# Mutating a nanobody against a Thermoleophilia single-stranded DNA-binding protein

Target, the single-stranded DNA-binding protein (possibly one domain of it): MSTSGPAVNSITLVGHLTSDPVLRNLQDGRSVCDMRLAVNDPRDQPPLYIDVATFGASAEACAKYLAKGRQIAVTGRLLYREWEADDGTRRSKHQVVGRVRFGARPDDAGQPADTEQPAESESEVEAF

Starting nanobody: EVQLVESGGGLVQAGGSLRLSCVASGIISDDDLLAWYRQPPGNERDWVATIYRSTLDYADSVKGRFTVSRDNAKNTLYLQMNSLEPEDTATYYCWDFEDQIWGQGTLVTVSS

Computed backbone of the complex, before any changes:
Amino acid sequence: MSTSGPAVNSITLVGHLTSDPVLRNLQDGRSVCDMRLAVNDPRDQPPLYIDVATFGASAEACAKYLAKGRQIAVTGRLLYREWEADDGTRRSKHQVVGRVRFGARPDDAGQPADTEQPAESESEVEAF
Amino acid sequence: EVQLVESGGGLVQAGGSLRLSCVASGIISDDDLLAWYRQPPGNERDWVATIYRSTLDYADSVKGRFTVSRDNAKNTLYLQMNSLEPEDTATYYCWDFEDQIWGQGTLVTVSS
């Protein structure tokens, strides 16, 4: 006899921001900070690019104190979202939601590694 | 587990001053991002001030009147509030970014 098995959804990443964080408000008034993280591969493979979000006071702090190139650690869950765009197209993305910690500041003499990223790396889902 | 406890709230006349304290049960250091928020009656919680390393930041509505500081030896965050106005009436909360925890709040009432 089977009962529900355990579900595990845990992700930890350390990387650097590919652009400045974007602060916005949800319809219920909560703040959301949208970030995009690049996680370099030590074997010279292309970086992992992944969207990261945090909420509330954490979102406000991230938007205020982080910038492109800043290192962060995120611990949280990997989520899948679908929505309908204004043009009726179904869109989707994977996104990490979790707790953010600030990493080391980039040296003023050093610059982030080449961080050219795809414009959008998530798949789109078209449904009507 | 880290806890934050605010104190120092009370009733004060417009133009007056109060100093709020927030005592942490754990160690705080310059690397902690600590903030004050306030929630006016019937309204949403608003950011007031943040201290992070050597950076002090304030909401426009309180800049020049409020000063945030901390004493790491006492594990305490402070908010010095001067030139208080009736619109400063709110429950004041401290917040710790690292653990994403809130204090229980301390009520400040500014009478006209």
């Amino acid at each position: 006899m089977s009962t529900s098995g355990p579900a595990v959804n845990s992700i930890t990443l350390v990387g650097h921001l590919t652009s400045d964080p974007v602060l916005r408000n949800l319809q219920d008034g909560r703040s959301v900070c949208d970030m995009r993280l690049a996680v370099n591969d030590p074997r010279d493979q292309p970086p992992l690019y992944i969207d990261v979000a945090t909420f509330g006071a954490s979102a406000e702090a991230c938007a205020k104190y982080l910038a492109k190139g800043r290192q962060i650690a995120v611990t949280g869950r990997l989520l899948y979202r679908e929505w309908e765009a204004d043009d009726g197209t179904r869109r989707s993305k994977h996104q990490v939601v979790g707790r953010v910690r600030f990493g080391a500041r980039p040296d003023d003499a050093g610059q982030p590694a080449d961080t050219e990223q795809p414009a959008e790396s998530e798949s789109e889902v078209e449904a009507f | 587990e880290v806890q934050l406890v605010e104190s120092g709230g009370g009733l004060v006349q417009a133009g007056g001053s109060l100093r709020l304290s927030c005592v942490a049960s754990g160690i705080i250091s310059d690397d902690d991002l600590l903030a004050w928020y306030r929630q006016p009656p019937g309204n949403e919680r608003d950011w007031v001030a943040t201290i992070y390393r050597s950076t002090l930041d304030y909401a426009d509505s309180v800049k020049g009147r409020f000063t945030v500081s901390r004493d790491n030896a006492k594990n305490t965050l402070y908010l010095q509030m001067n030139s208080l106005e009736p619109e400063d009436t709110a429950t004041y909360y401290c917040w710790d970014f690292e653990d994403q925890i809130w204090g229980q709040g301390t009520l400040v009432t500014v009478s006209s």

The target site comprised a helical stretch (Ala57, Ser58, Glu60, Ala61, Lys64, Tyr65), strand residues (Arg70 and Arg99 to Phe102) and Arg105 in a loop. It offered small and aromatic side chains for packing, bordered by positive charge. Numbering runs sequentially along each chain, without an antibody scheme. All structures and binding effects here were computed, and none was measured.

## 1. Tyr52Trp and Asp57Gly

In the binder's CDR2, Tyr52 lay against target Tyr65 and Phe102 and hydrogen-bonded to Arg70, while Asp57 touched target Lys64 and hydrogen-bonded to Tyr65. Computed binding went down sharply, leaving no reliable pose. Removing both hydrogen-bonding groups may have cost too much.

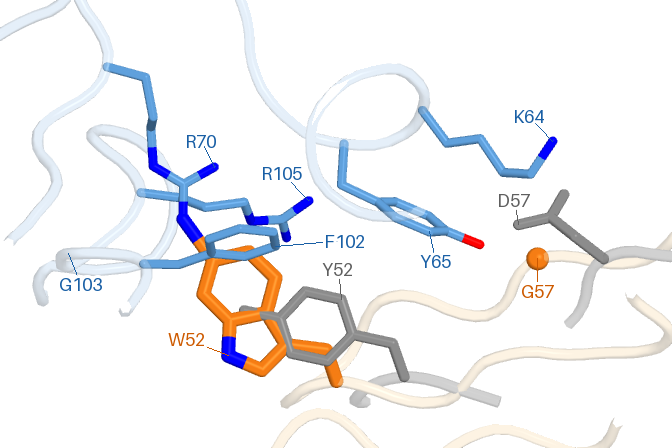
Tyr52Trp and Asp57Gly near target Lys64, Tyr65, Arg70 and Phe102, with old side chains gray, new ones orange and target residues blue. The close-ups each come from a single predicted structure, whose polar contacts are dashed; the discussion ignores those that don't recur across predictions.

## 2. Tyr52Leu and Phe97Tyr

Binder Tyr52 bridged target Tyr65, Arg70 and Phe102, and Phe97 in CDR3 rested on target Ser58, Ala61, Cys62, Val100 and Phe102. The pair was predicted to diminish binding. Tyr97 traded the Cys62 contact for a hydrogen bond to the Val100 backbone, and Leu52 kept only Tyr65. Leucine's shorter reach and missing hydroxyl could explain the loss.

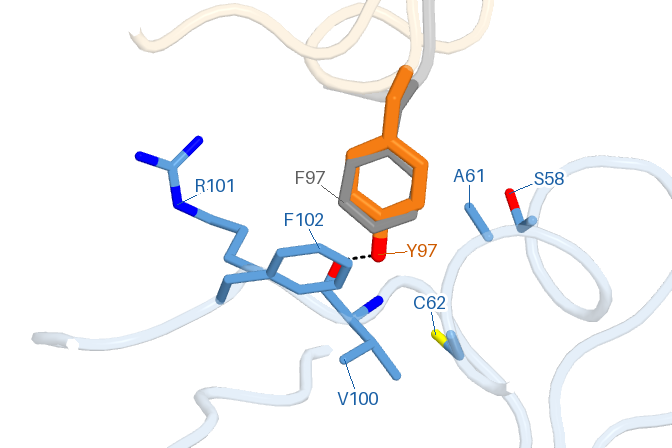
Phe97Tyr beside target Ser58, Ala61, Cys62, Val100 and Phe102.

## 3. Phe97Gln

Here binder Phe97, which sat between the target's helix and strand, was mutated alone. The result was a predicted gain, and this became the working design. Gln97 hydrogen-bonded to target Ser58 and the Val100 backbone while still touching Phe102, and the backbone of binder Asp99 gained a hydrogen bond to target Arg99. An amide probably suited this spot because it could satisfy polar groups that a phenyl ring only covered.

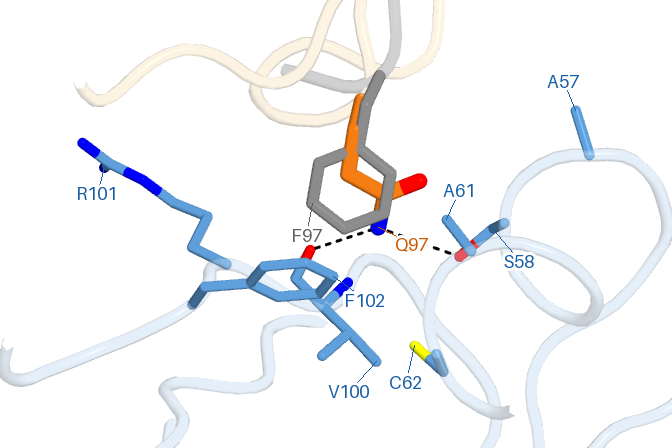
Phe97Gln among target Ser58, Ala61, Val100 and Phe102.

## 4. Leu33Ile and Arg53Trp

Binder Leu33 in CDR1 nestled against target Ala61, Tyr65 and Phe102, and Arg53 in CDR2 lay against the like-charged target Arg105. Computed binding went down. Ile33 missed Ala61, Trp53 found no lasting partner, and binder Gln97 lost Phe102. Poorer packing may have outweighed any relief from repulsion.

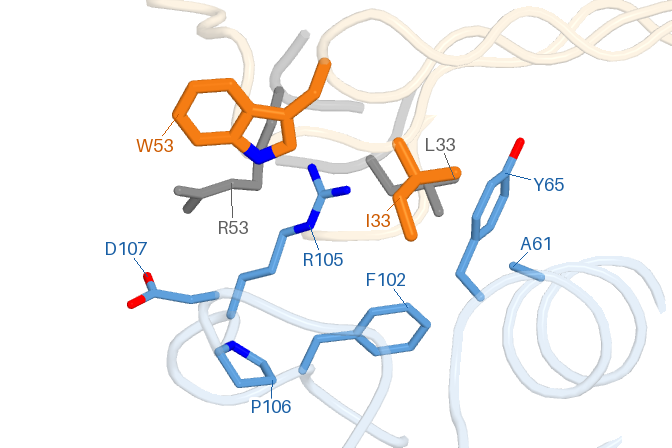
Leu33Ile and Arg53Trp with target Ala61, Tyr65, Phe102 and Arg105.

## 5. Leu33Ser and Thr55Ser

Binder Leu33 spanned target Ala61, Tyr65 and Phe102, whereas Thr55 in CDR2 only grazed Tyr65. These mutations gave a predicted loss. Ser55 behaved much like threonine, but Ser33 retained only Phe102, suggesting that a small polar residue underfilled this hydrophobic patch.

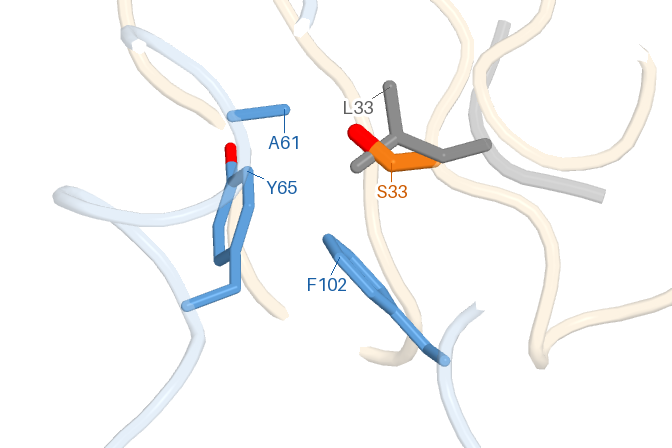
Leu33Ser facing target Ala61, Tyr65 and Phe102.

## 6. Arg53Asn and Trp95Leu

Binder Arg53 sat by target Arg105, and Trp95 in CDR3 covered target Ala57 and Ser58. The predicted loss was large, and the model could not place the binder with confidence. Leucine may have been too small to replace an indole against the helix, though it was never tested alone.

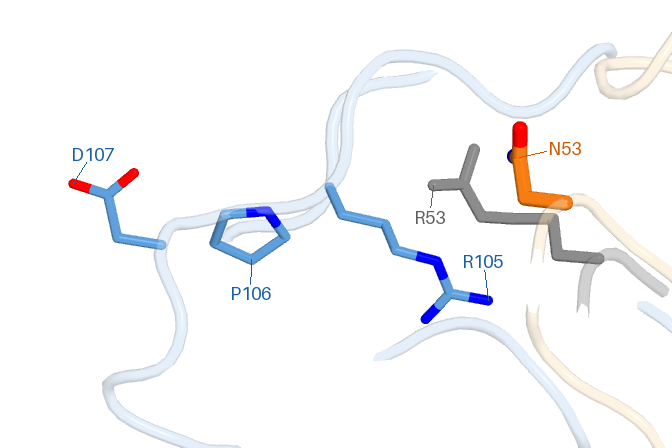
Arg53Asn near target Arg105, Pro106 and Asp107.

## 7. Asp57Trp and Gln97Arg

Binder Asp57 touched target Lys64 and hydrogen-bonded to Tyr65, while Gln97 bonded to target Ser58 and the Val100 backbone. Computed binding fell steeply, with no trustworthy pose. Both replacements were larger, and together they made the binder more positive against an arginine-rich site, so crowding or repulsion could have been responsible.

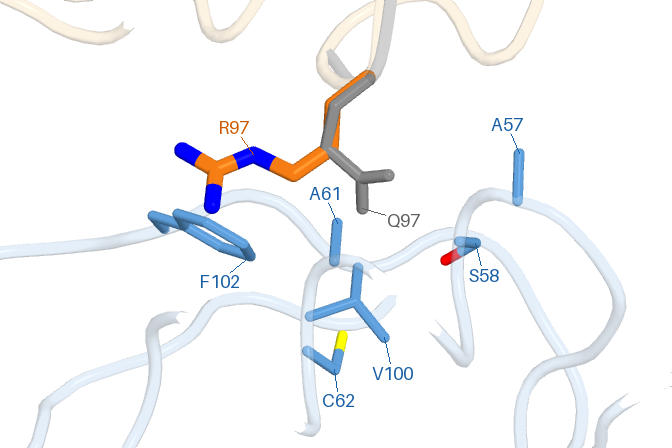
Gln97Arg laid onto the earlier pose, near target Ser58, Ala61, Val100 and Phe102.

## 8. Asp31Trp and Tyr52Trp

Binder Asp31 in CDR1 had no stable target contact, and Tyr52 engaged target Tyr65, Phe102 and Arg70. This design was predicted to diminish binding. Trp31 remained unengaged, and Trp52 kept both aromatic neighbors but lost the Arg70 hydrogen bond. The pose shifted: binder Thr50 gained a hydrogen bond to target Tyr65, while binder Arg53 and Asp57 left target Arg105 and Lys64. A larger ring apparently did not make up for the missing hydroxyl.

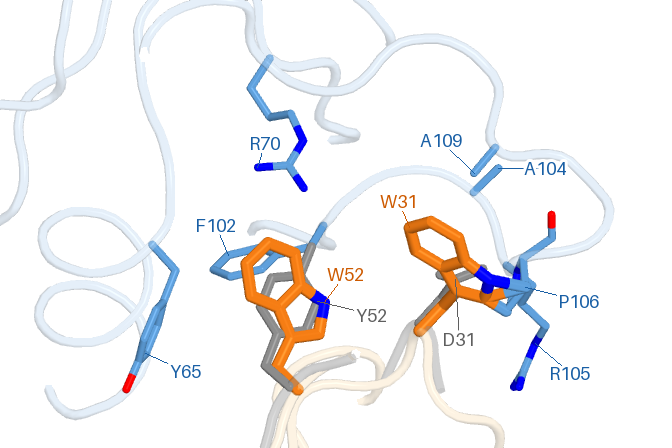
Tyr52Trp and Asp31Trp, with the old binder laid onto the new pose, near target Tyr65, Arg70, Phe102 and Arg105.

## 9. Leu33Trp and Asp57Gln

Binder Leu33 and Asp57 both contacted target Tyr65, the first also reaching Ala61 and Phe102 and the second Lys64. A large predicted loss followed, without a dependable pose. Tryptophan may have overfilled the patch, and glutamine removed a negative charge beside a lysine.

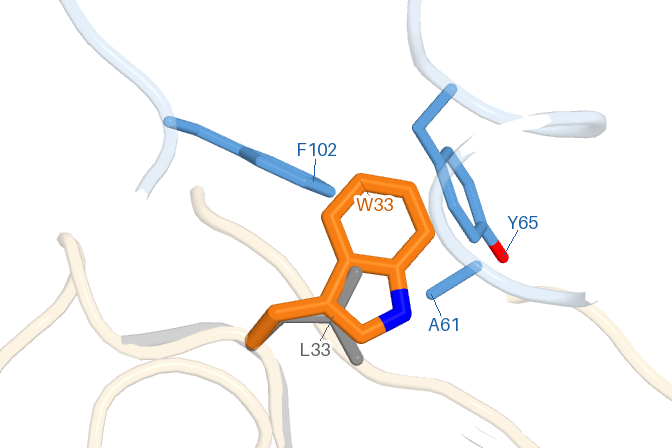
Leu33Trp laid onto the earlier pose, against target Ala61, Tyr65 and Phe102.

## 10. Asp99Asn

Binder Asp99 in CDR3 hydrogen-bonded to target Arg99 through its backbone. Computed binding was essentially unchanged, and the mutation was not kept. Asn99 made no persistent contact, so that bond and the charge probably contributed little.

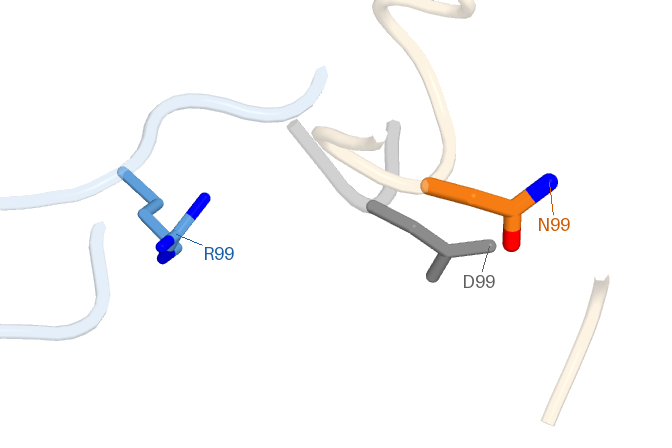
Asp99Asn beside target Arg99.

## 11. Glu98Asp

Binder Glu98 in CDR3 leaned on target Arg101 and formed a salt bridge with it. Predicted binding held about level, so glutamate stayed. In a shifted pose, Asp98 still touched Arg101 but exchanged the salt bridge for a hydrogen bond to the target Phe102 backbone. Either the new bond compensated or the bridge was worth little.

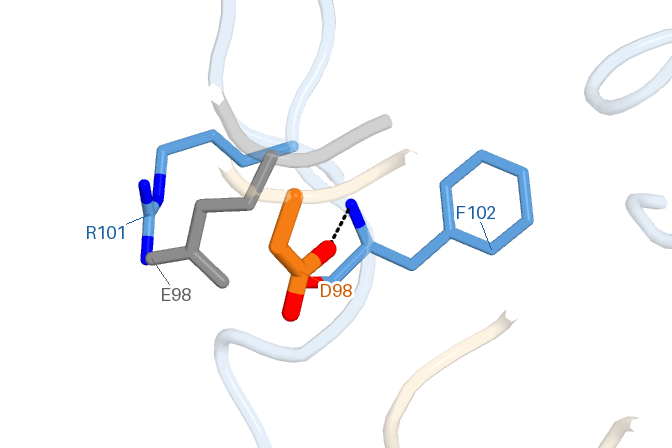
Glu98Asp with target Arg101 and Phe102.

## 12. Tyr52Lys

Binder Tyr52, lying on target Tyr65 and Phe102 and bonded to Arg70, was the sole position changed. Computed binding dropped heavily, and no credible pose emerged. Lysine lacked the ring and would have brought positive charge toward Arg70, both plausible penalties.

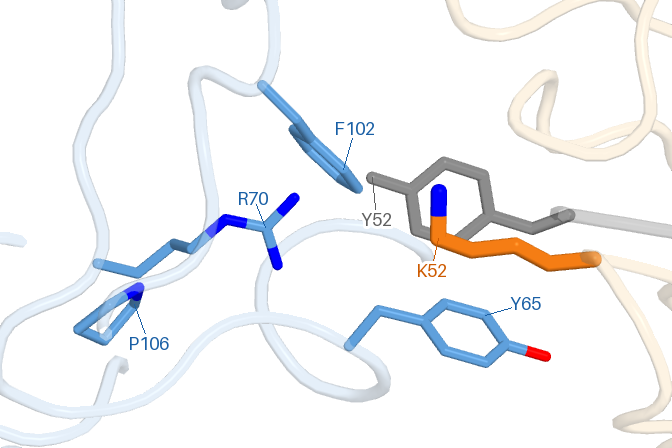
Tyr52Lys near target Tyr65, Arg70 and Phe102.

## 13. Leu33Phe

This mutation put a ring where binder Leu33 met target Ala61, Tyr65 and Phe102. It was predicted to diminish binding greatly, and the binder's placement became uncertain. Since smaller, differently branched and larger residues had all appeared in losing designs, leucine's shape probably mattered as well as its hydrophobicity.

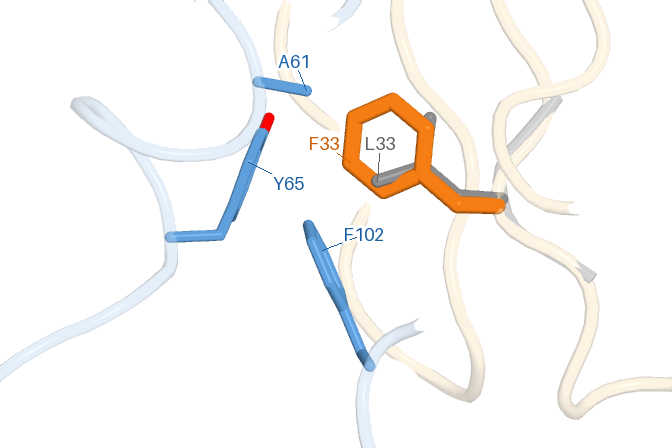
Leu33Phe against target Ala61, Tyr65 and Phe102.

## 14. Thr50Ile

Binder Thr50 in CDR2 rested against target Tyr65. The mutation brought a large predicted loss and no convincing pose. That contact alone did not explain so strong an effect, though isoleucine's extra bulk or missing hydroxyl may have disturbed the fit around Tyr65.

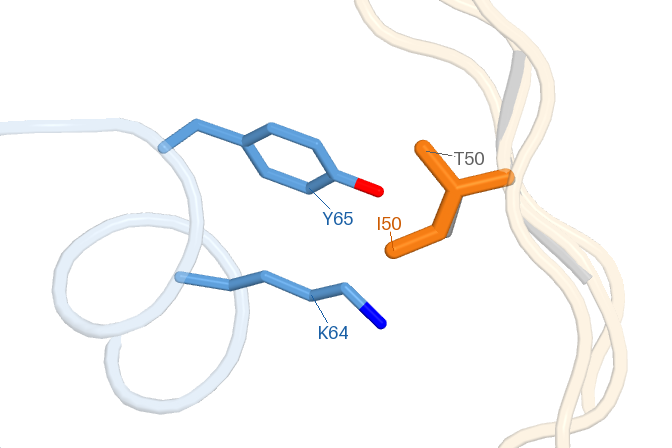
Thr50Ile laid onto the earlier pose, beside target Lys64 and Tyr65.

## 15. Asp99Ser and Gln100Asp

In CDR3, binder Asp99 made its backbone hydrogen bond to target Arg99, while Gln100 touched that arginine and hydrogen-bonded to target Ser58. The pair was predicted to boost binding and was carried into the working design. Ser99 only brushed Arg99, Asp100 had no steady partner, and binder Gln97 lost its contacts with Ser58. The contacts did not explain the gain, and neither mutation can be credited alone.

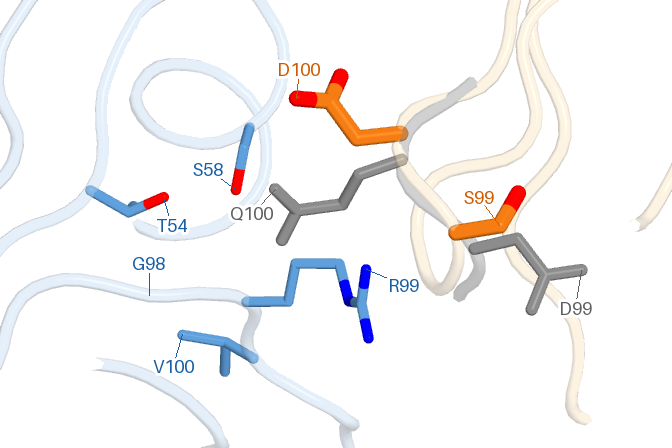
Asp99Ser and Gln100Asp near target Ser58, Arg99 and Val100.

## 16. Arg53Gly and Glu98Ala

Binder Arg53 now lay close to the like-charged target Arg70 and formed a salt bridge with target Asp108, while binder Glu98 bridged to target Arg101. Computed binding went up, and both mutations joined the working design. Gly53 skimmed target Arg105, and Ala98 still rested on Arg101, with both salt bridges gone. Reduced repulsion or a more flexible CDR2 may have helped, but the two mutations were not separated.

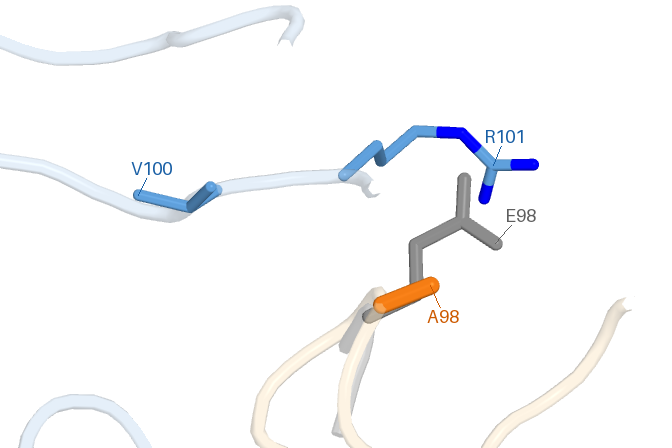
Glu98Ala beside target Val100 and Arg101.

## 17. Gln97Phe and Ser99Asp

Binder Gln97 hydrogen-bonded to the target Val100 backbone and touched Phe102, while Ser99 made only glancing contact with target Arg99. Restoring both starting residues gave a predicted loss. Phe97 recovered its broad packing and Asp99 formed salt bridges with target Arg99 and Arg101, but binder Asp100 lost the contact it had by then made with Arg99. Consistent with design 3, glutamine's hydrogen bond to the backbone seemed more useful than extra packing.

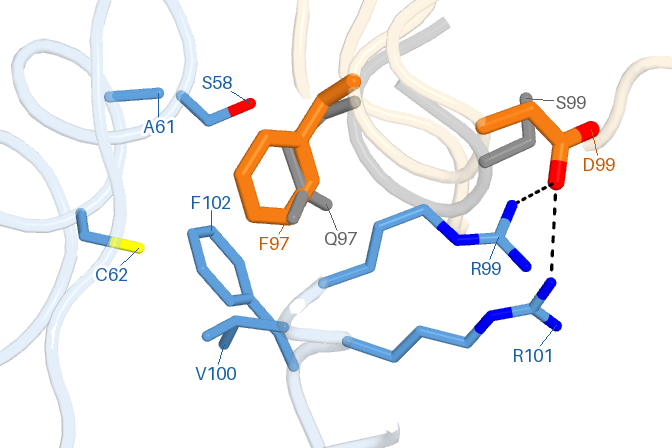
Gln97Phe and Ser99Asp with target Ser58, Arg99, Val100, Arg101 and Phe102.

## 18. Tyr52Arg and Asp57Phe

Binder Tyr52 contacted target Tyr65, Phe102 and Arg105, hydrogen-bonding to Arg70 and, through its backbone, to Arg105. Binder Asp57 still engaged target Lys64 and Tyr65. Computed binding went down severely, with no well-defined pose. Arginine would have faced two like charges, and phenylalanine could not replace aspartate's hydrogen bond, so either may have contributed.

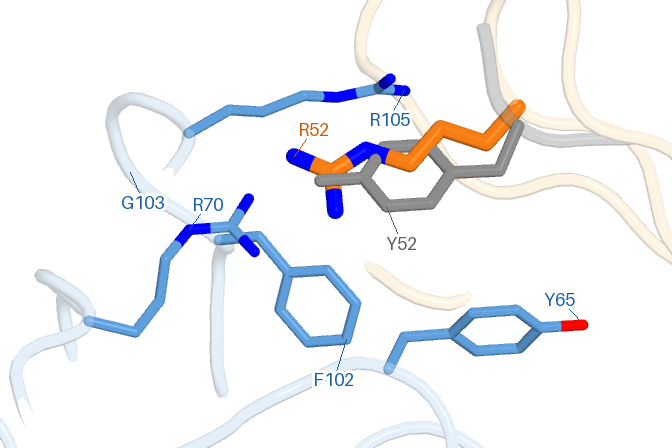
Tyr52Arg laid onto the earlier pose, near target Tyr65, Arg70, Phe102 and Arg105.

## What this target wants from a binder

Design 16 was the best overall, carrying Arg53Gly, Phe97Gln, Glu98Ala, Asp99Ser and Gln100Asp. It had a confidently modeled interface and a large predicted gain over the start.

Final nanobody: EVQLVESGGGLVQAGGSLRLSCVASGIISDDDLLAWYRQPPGNERDWVATIYGSTLDYADSVKGRFTVSRDNAKNTLYLQMNSLEPEDTATYYCWDQASDIWGQGTLVTVSS

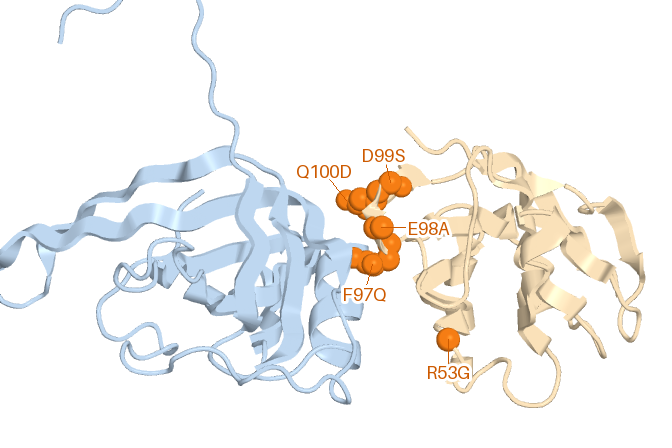
The final complex, with the target pale blue, the binder pale orange and the side chains that differ from the start as orange spheres.

The predictions favored a close fit around target Tyr65 and Phe102. On the binder, that meant leucine at 33, a small threonine at 50, tyrosine at 52 to combine aromatic packing with a hydrogen bond to target Arg70, and aspartate at 57 beside target Lys64 and Tyr65. Binder Trp95 covered the target helix at Ala57, Ser58 and Ala61, supported at Ala57 by the binder's untested framework residues Tyr37 and Trp102. The evidence for Asp57 and Trp95 came only from paired mutations.

Along the target's strand, the predictions favored glutamine at binder position 97, hydrogen-bonded to the target Val100 backbone. Binder Gly53 with Ala98, and Ser99 with Asp100, were favored as pairs, and salt bridges to the target's arginines were no guarantee of better computed binding. The changes to avoid, by these predictions, were extra bulk at binder positions 33 and 50, a small polar residue at 33, loss of the tyrosine at 52, and new positive charge facing this already basic site.